The target is a putative secreted protein from hard ticks (Ixodidae), possibly a single domain of it: MRRQRLSLHLLLLNFLTEHLDGEVQKCKELLPDLSGKKDKVAAVGLRYGLRCAREVDPDISIPDIRERRCKTNDPQDFPRKFYQCWNRLLDTDELLTRVGFSGEELESFRAAAKCVNNVIEKTFDEQ

The starting binder is a nanobody, numbered sequentially along its chain: QVQLQESGGGLVQAGGSLRLSCAASGSLSSGTVLDWDRQAPGKQRELVATIYDVEFIIYADSVKGRFTISRDNAKNTVYLQMNSLKPEDTAVYYCNADVYGAGPGFVDYWGQGTQVTVSS

The two are predicted to dock like this:
Amino acid sequence: MRRQRLSLHLLLLNFLTEHLDGEVQKCKELLPDLSGKKDKVAAVGLRYGLRCAREVDPDISIPDIRERRCKTNDPQDFPRKFYQCWNRLLDTDELLTRVGFSGEELESFRAAAKCVNNVIEKTFDEQ
Amino acid sequence: QVQLQESGGGLVQAGGSLRLSCAASGSLSSGTVLDWDRQAPGKQRELVATIYDVEFIIYADSVKGRFTISRDNAKNTVYLQMNSLKPEDTAVYYCNADVYGAGPGFVDYWGQGTQVTVSS
């Protein structure tokens, strides 16, 4: 419970960076400066994380999202589908603008998300 | 279809308190994410608070420690308790629900807004 609450506080742009190997860590360099913006990031992450997870598994719980987003052998292909959904939402939805990110920051998020998606796709193609 | 109706706005002196309510016409599932946003004249709408459940609550930095979001599932209502109000909190406050189960395209429902005016 307490550990989940701390993780959930930073849940969803940490989705882009936390649990894949060093190739994904390089994608963090494309993110905008997030100093002082953790709550905006968390708000986006909650909405997009839930939307994208429930596209794969409508009954998924938040603890399961955290576990499955990095599970390359997931039987429902969760990591790949999850990050593809994130890329789609960043291209089409206005939530980042609504929470106060600029258009330039939005382009940086898109670049970082595309970077992560490419790493994920390469990982799955090598299977 | 869900309709959201805000209430509880008004005029208050700086340092005072208000409690906003947002009542939903339909049942809100436990998977629904609820927000309070606000929009001051000439400014963009900004997120104030988000609630999914008692353990997943997020506040804008400008209101943290002063505002509290909560939900009462039995009444299909979300609340915003606003304490230590400042003139810069003056805005129209909007309730928003991101309804789970509407398929791949989640549907955002918005209320009509309630005016909060904080005089100095």

All structures and binding effects described here are computational predictions, with no experimental measurement behind them.

The first variant swaps Ser29 to Ala in CDR1, Phe56 to Asn in CDR2, and Tyr100 to Phe and Asp108 to Glu in CDR3. It scores above the starting design and becomes the baseline. Asn56 keeps the contact with target Leu46 but gives up Ile62, while Phe100 lies against target Arg54 and Pro58 as the tyrosine did. The longer Glu108 still pairs with target Arg47, trades Arg51 for Arg98 and approaches the like-charged Asp93. Position 29 makes no lasting contact, and no single swap can be credited.

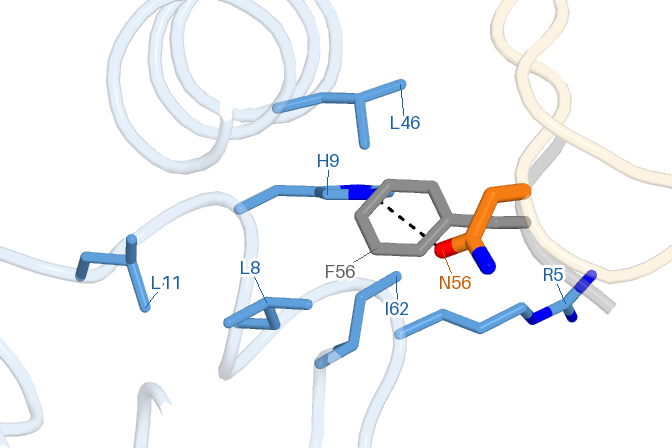
Phe56 to Asn near target Leu46 and Ile62, with the old side chain in gray, the new one in orange and target residues in blue. The close-ups each come from a single predicted structure, whose polar contacts are dashed; the text goes by what most predictions agree on, which may be fewer bonds.

Tyr52 to Glu, in CDR2, is predicted to weaken binding. The tyrosine rests on target Leu46, Leu50 and Ile62 and hydrogen-bonds to Arg54, whereas glutamate retains only Leu46. A carboxylate is probably a poor cover for this hydrophobic patch, even with an arginine nearby.

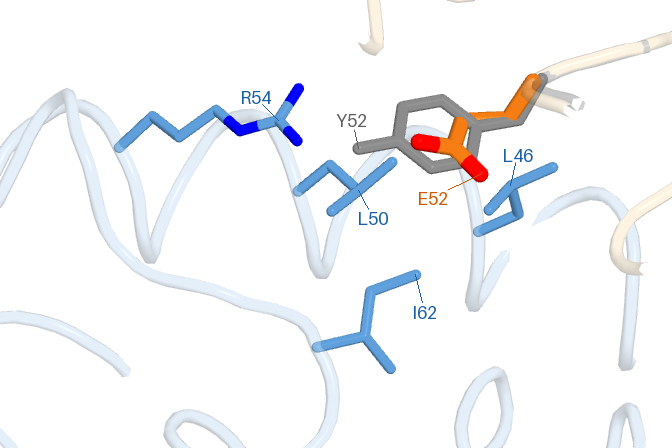
Tyr52 to Glu, with target Leu46, Leu50, Arg54 and Ile62.

A variant combining Val33 to Ala and Asp35 to Phe in CDR1 with Asp98 to Gln and Phe106 to Trp in CDR3 scores far below the baseline. The two aspartates had formed salt bridges with target Arg47, Arg51 and Arg98, while Val33 touched target Arg47 and Phe106 met target Leu50 and Arg51. The variant cannot be placed reliably, so lost charge pairing is only a plausible cause.

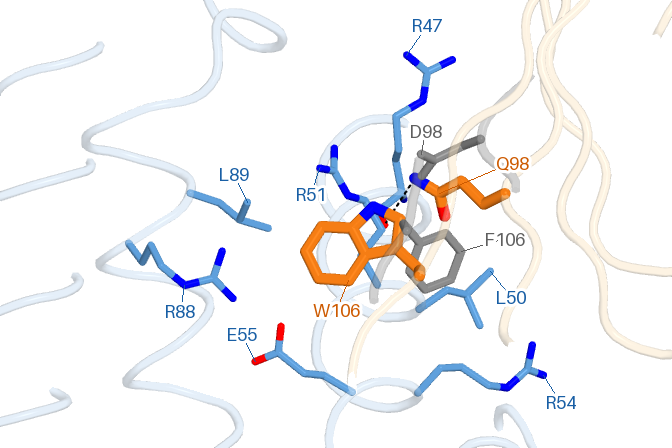
Asp98 to Gln and Phe106 to Trp, near target Arg47, Leu50, Arg51 and Arg54.

Tyr59 to Asp, in CDR2, is predicted to be harmless but brings no gain, and the baseline stands. Either side chain only grazes target Asp39. Binder Asp61 gains contact with that residue as Lys64 loses its salt bridge to it, and contacts with target Ala43 and Leu46 thin out, apparently with little net effect.

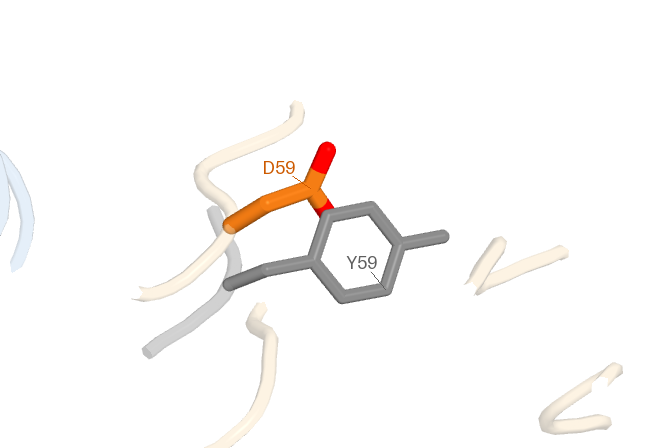
Tyr59 to Asp, with no target residue close enough to draw.

With the neighbouring swap, Ile58 to Leu, the design scores about level with the baseline, which is retained. Leucine stays against target Ala42 and Ala43 but no longer reaches Asp39 or Leu46, suggesting some tolerance in the shape of this aliphatic contact.

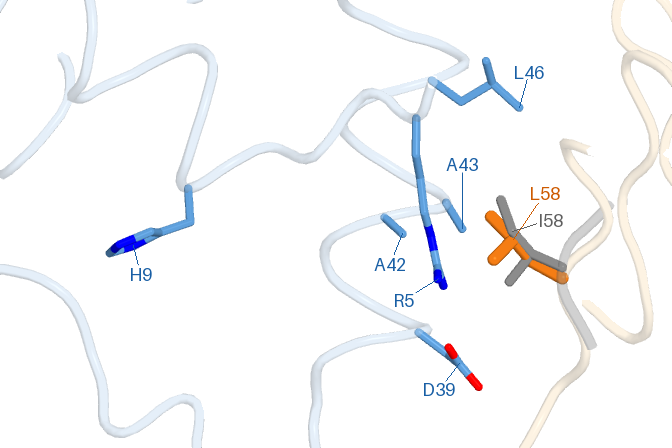
Ile58 to Leu beside target Asp39, Ala42, Ala43 and Leu46.

Tyr52 to Lys is predicted to be very harmful. No dependable binding arrangement emerges, so the new contacts are unknown. A flexible cation presumably cannot replace the ring on target Leu46, Leu50 and Ile62, and it may also repel target Arg54.

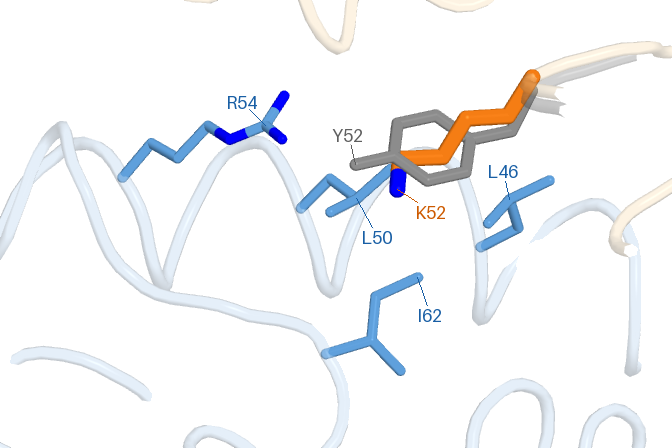
Tyr52 to Lys laid onto the earlier design's pose, with target Leu46, Leu50, Arg54 and Ile62.

In CDR3, Asp98 to Gly scores below the baseline. The aspartate sits against target Arg47 and forms salt bridges with both Arg47 and Arg51, which lie a helical turn apart. Glycine hardly reaches Arg47, and losing this shared counter-charge is the likely cost.

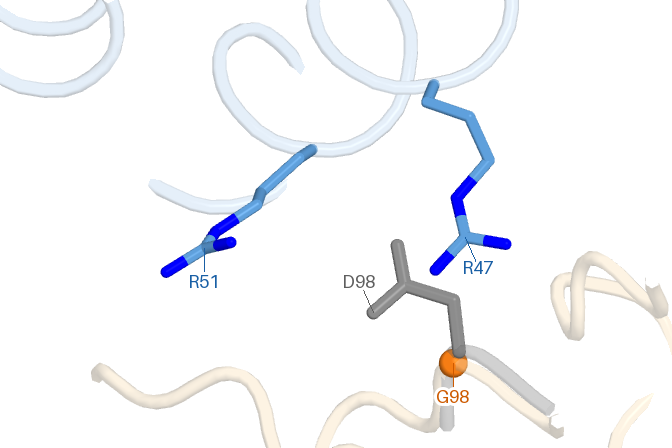
Asp98 to Gly, with target Arg47 and Arg51.

Together, Gly31 to Asp in CDR1 and Val107 to Thr in CDR3 are predicted to strengthen binding, and both enter the baseline. Glycine offered target Arg54 only a backbone hydrogen bond. Aspartate keeps that bond and adds close packing and a salt bridge. Position 107 has no persistent contact in either form, so the new ion pair is an attractive explanation, although the swaps are not tested separately.

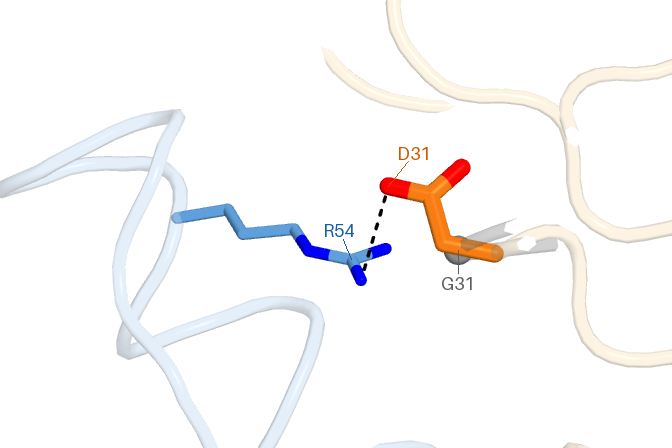
Gly31 to Asp beside target Arg54.

Tyr52 to Asn scores far below this baseline. The tyrosine's contacts with target Leu46, Leu50, Arg54 and Ile62 give way to a complex too uncertain to interpret. Since a neutral amide suffers as both charged replacements do, the common problem seems to be the loss of a large nonpolar surface.

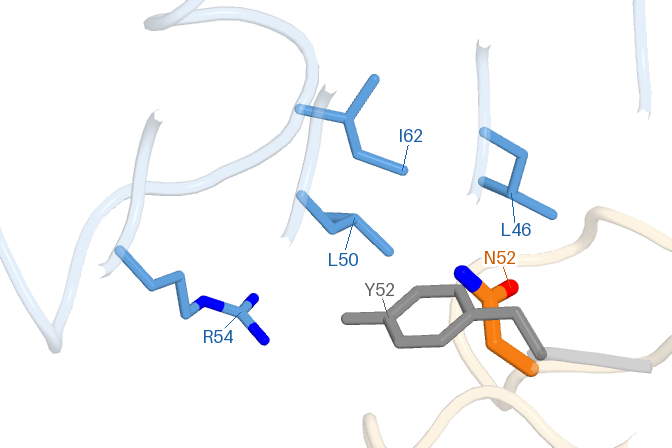
Tyr52 to Asn, with target Leu46, Leu50, Arg54 and Ile62.

Pairing Asn96 to Asp with Phe106 to Glu, both in CDR3, is predicted to weaken binding greatly. Position 96 goes from a hydrogen bond with target Arg47 to salt bridges with Arg47 and Arg98. Glu106, however, abandons the surface that phenylalanine covered on target Leu50, Arg51 and Arg54. The lost packing may outweigh the added ion pairs, or the binder's acids may be crowding one another.

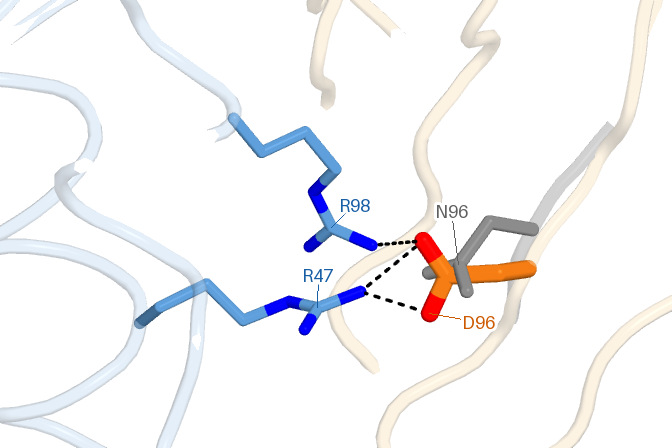
Asn96 to Asp, with target Arg47 and Arg98.

The next variant carries Asn56 to Gln, Ile58 to Ala, Asp98 to Gly and Phe100 to Gln, and is predicted to be severely harmful. In the baseline, Asn56 meets target Leu46 and the backbone of Gln4, Ile58 lies along the target helix from Asp39 to Leu46, and Phe100 covers target Arg54 and Pro58. The variant's position is unresolved, but reduced nonpolar contact probably compounds the cost already seen for Gly98.

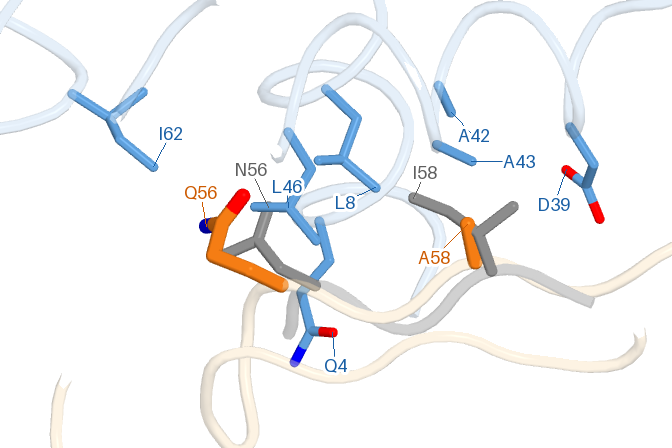
Asn56 to Gln and Ile58 to Ala, near target Gln4, Asp39, Ala42, Ala43 and Leu46.

Asp31 to Ser with Phe100 to Leu scores below the baseline. Serine preserves the backbone hydrogen bond to target Arg54 but loses the packing and salt bridge. Leu100 still meets target Arg54 and Pro58, while binder Phe106 slips off that arginine. A looser hold on Arg54 would fit the result, though either swap could contribute.

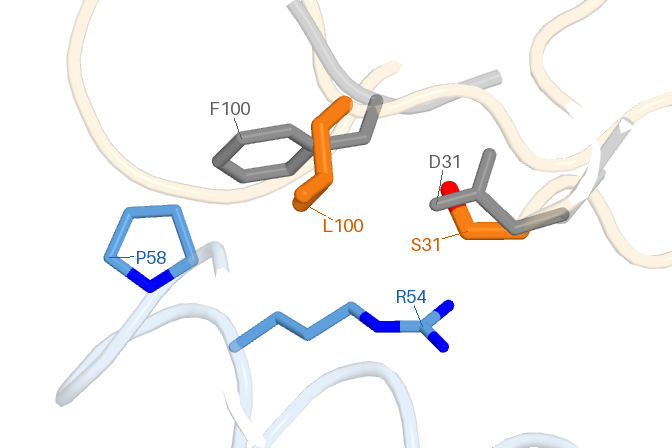
Phe100 to Leu and Asp31 to Ser, with target Arg54 and Pro58.

Thr50 to Val, in CDR2, is predicted to weaken binding sharply. Threonine only brushes target Ala43, and valine brushes Ala43 and Leu46. Elsewhere, a backbone hydrogen bond between binder Leu47 and target Arg98 disappears. The local contacts do not explain so large an effect; the threonine hydroxyl may help to shape the nanobody's own binding face.

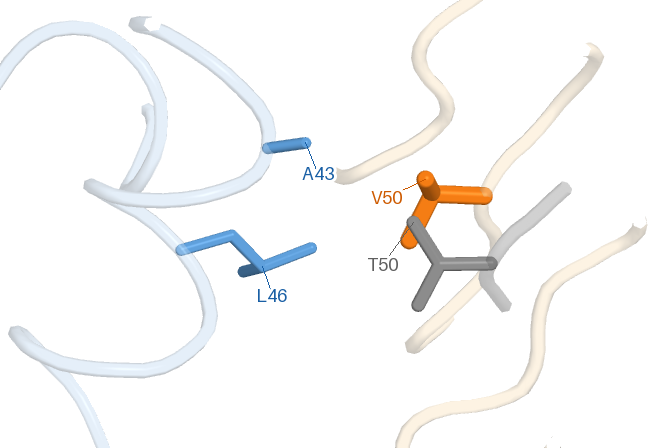
Thr50 to Val beside target Ala43 and Leu46.

Ala102 to Arg, in CDR3, is predicted to be helpful and is carried into the baseline. Alanine had no stable contact, and arginine merely skims target Pro58, but the surroundings shift. Binder Phe100 leaves target Pro58 and gains Leu50, Asp98 settles against target Arg51, and Val33 against target Arg47. Meanwhile, Ile58 parts from target Leu46 and Phe106 from target Arg54. The benefit may be indirect, arising from a reseated loop.

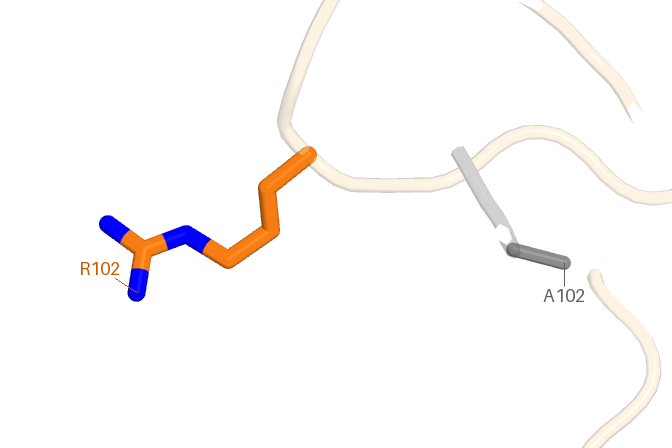
Ala102 to Arg, with the old binder laid onto the new pose and no target residue close enough to draw.

Combining Asp35 to Ser, Tyr52 to Phe, Phe100 to Leu and Gly101 to Glu gives a variant that scores below the baseline. Ser35 offers a hydrogen bond to target Arg47 in place of salt bridges to Arg47 and Arg98. Leu100 keeps target Arg54 but loses Leu50 and Arg51, and its neighbour Glu101 finds no steady partner. Phe52 preserves the contacts with target Leu46, Leu50 and Ile62, so the cost more likely lies with the other swaps.

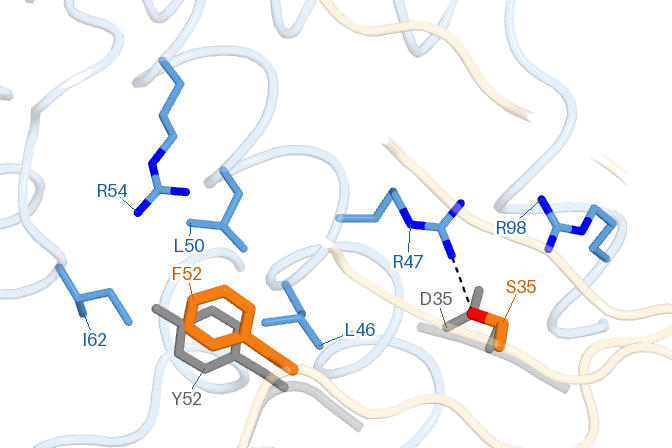
Tyr52 to Phe and Asp35 to Ser, near target Leu46, Arg47, Leu50, Ile62 and Arg98.

Val33 to Ile with Tyr52 to Met is predicted to be highly harmful. The larger Ile33 adds target Leu50 to its contacts with Leu46 and Arg47, but Met52 loses both target leucines and holds only Ile62. Binder Asp31 also loses its backbone hydrogen bond to target Arg54. Hydrophobicity without a ring may be insufficient at position 52, though Ile33 could share the blame.

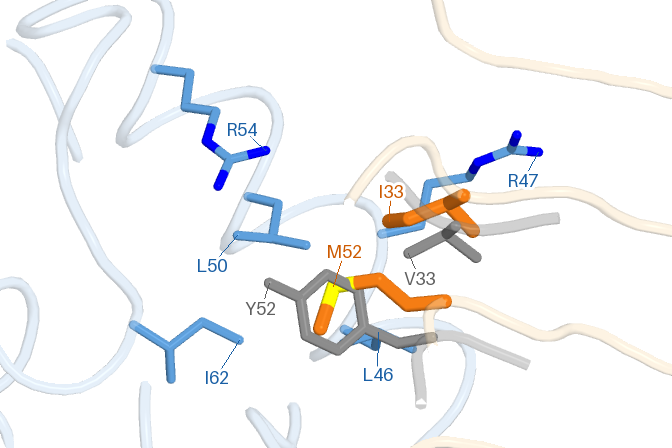
Val33 to Ile and Tyr52 to Met, with target Leu46, Arg47, Leu50, Arg54 and Ile62.

A variant with Ile58 to Leu, Tyr59 to Trp, Gly101 to Arg and Phe106 to Val scores far below the baseline. Leu58 stays on its target helix, exchanging Ala42 for Lys40, but the other new side chains make no sustained contact. Target Arg51 loses its packing against both position 106 and Asp98, and Asp31's backbone bond to target Arg54 is lost. Leu58 alone was tolerated earlier, so the missing ring at 106 is a reasonable, unproven suspect.

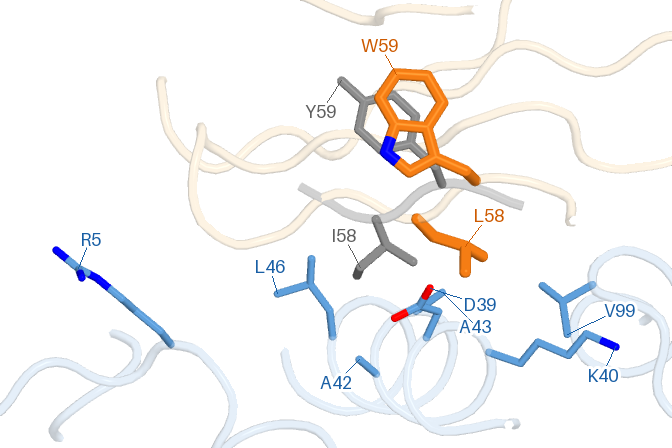
Ile58 to Leu and Tyr59 to Trp, near target Asp39, Lys40, Ala42 and Ala43.

The best design carries Ser29 to Ala, Gly31 to Asp, Phe56 to Asn, Tyr100 to Phe, Ala102 to Arg, Val107 to Thr and Asp108 to Glu. It scores far above the start, with a confidently modelled interface: QVQLQESGGGLVQAGGSLRLSCAASGSLASDTVLDWDRQAPGKQRELVATIYDVENIIYADSVKGRFTISRDNAKNTVYLQMNSLKPEDTAVYYCNADVFGRGPGFTEYWGQGTQVTVSS

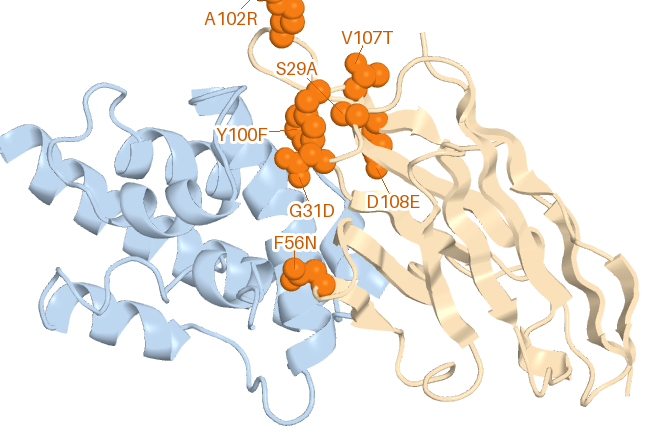
The final complex, with the target in pale blue, the binder in pale orange and side chains that differ from the start as orange spheres.

Against this target, the predictions favor well-placed acids for its arginines and aromatic rings for the nonpolar surface beside them. Binder Asp31 pairs with target Arg54, Asp35 with target Arg47 and Arg98, and Asp98 with target Arg47 and Arg51. In the framework, Asp37, Leu47 and Trp110 gather around target Arg98 and Val99.

The clearest preference is for a ring at binder position 52, spanning target Leu46, Leu50 and Ile62. The predictions also favor threonine at 50, arginine at 102 and an aliphatic side chain such as isoleucine or leucine at 58, with support for phenylalanine at 100 and 106 coming only from combined swaps. They disfavor charged or small polar residues at 52, removing the arginine-paired acids, and giving up aromatic packing for more negative charge.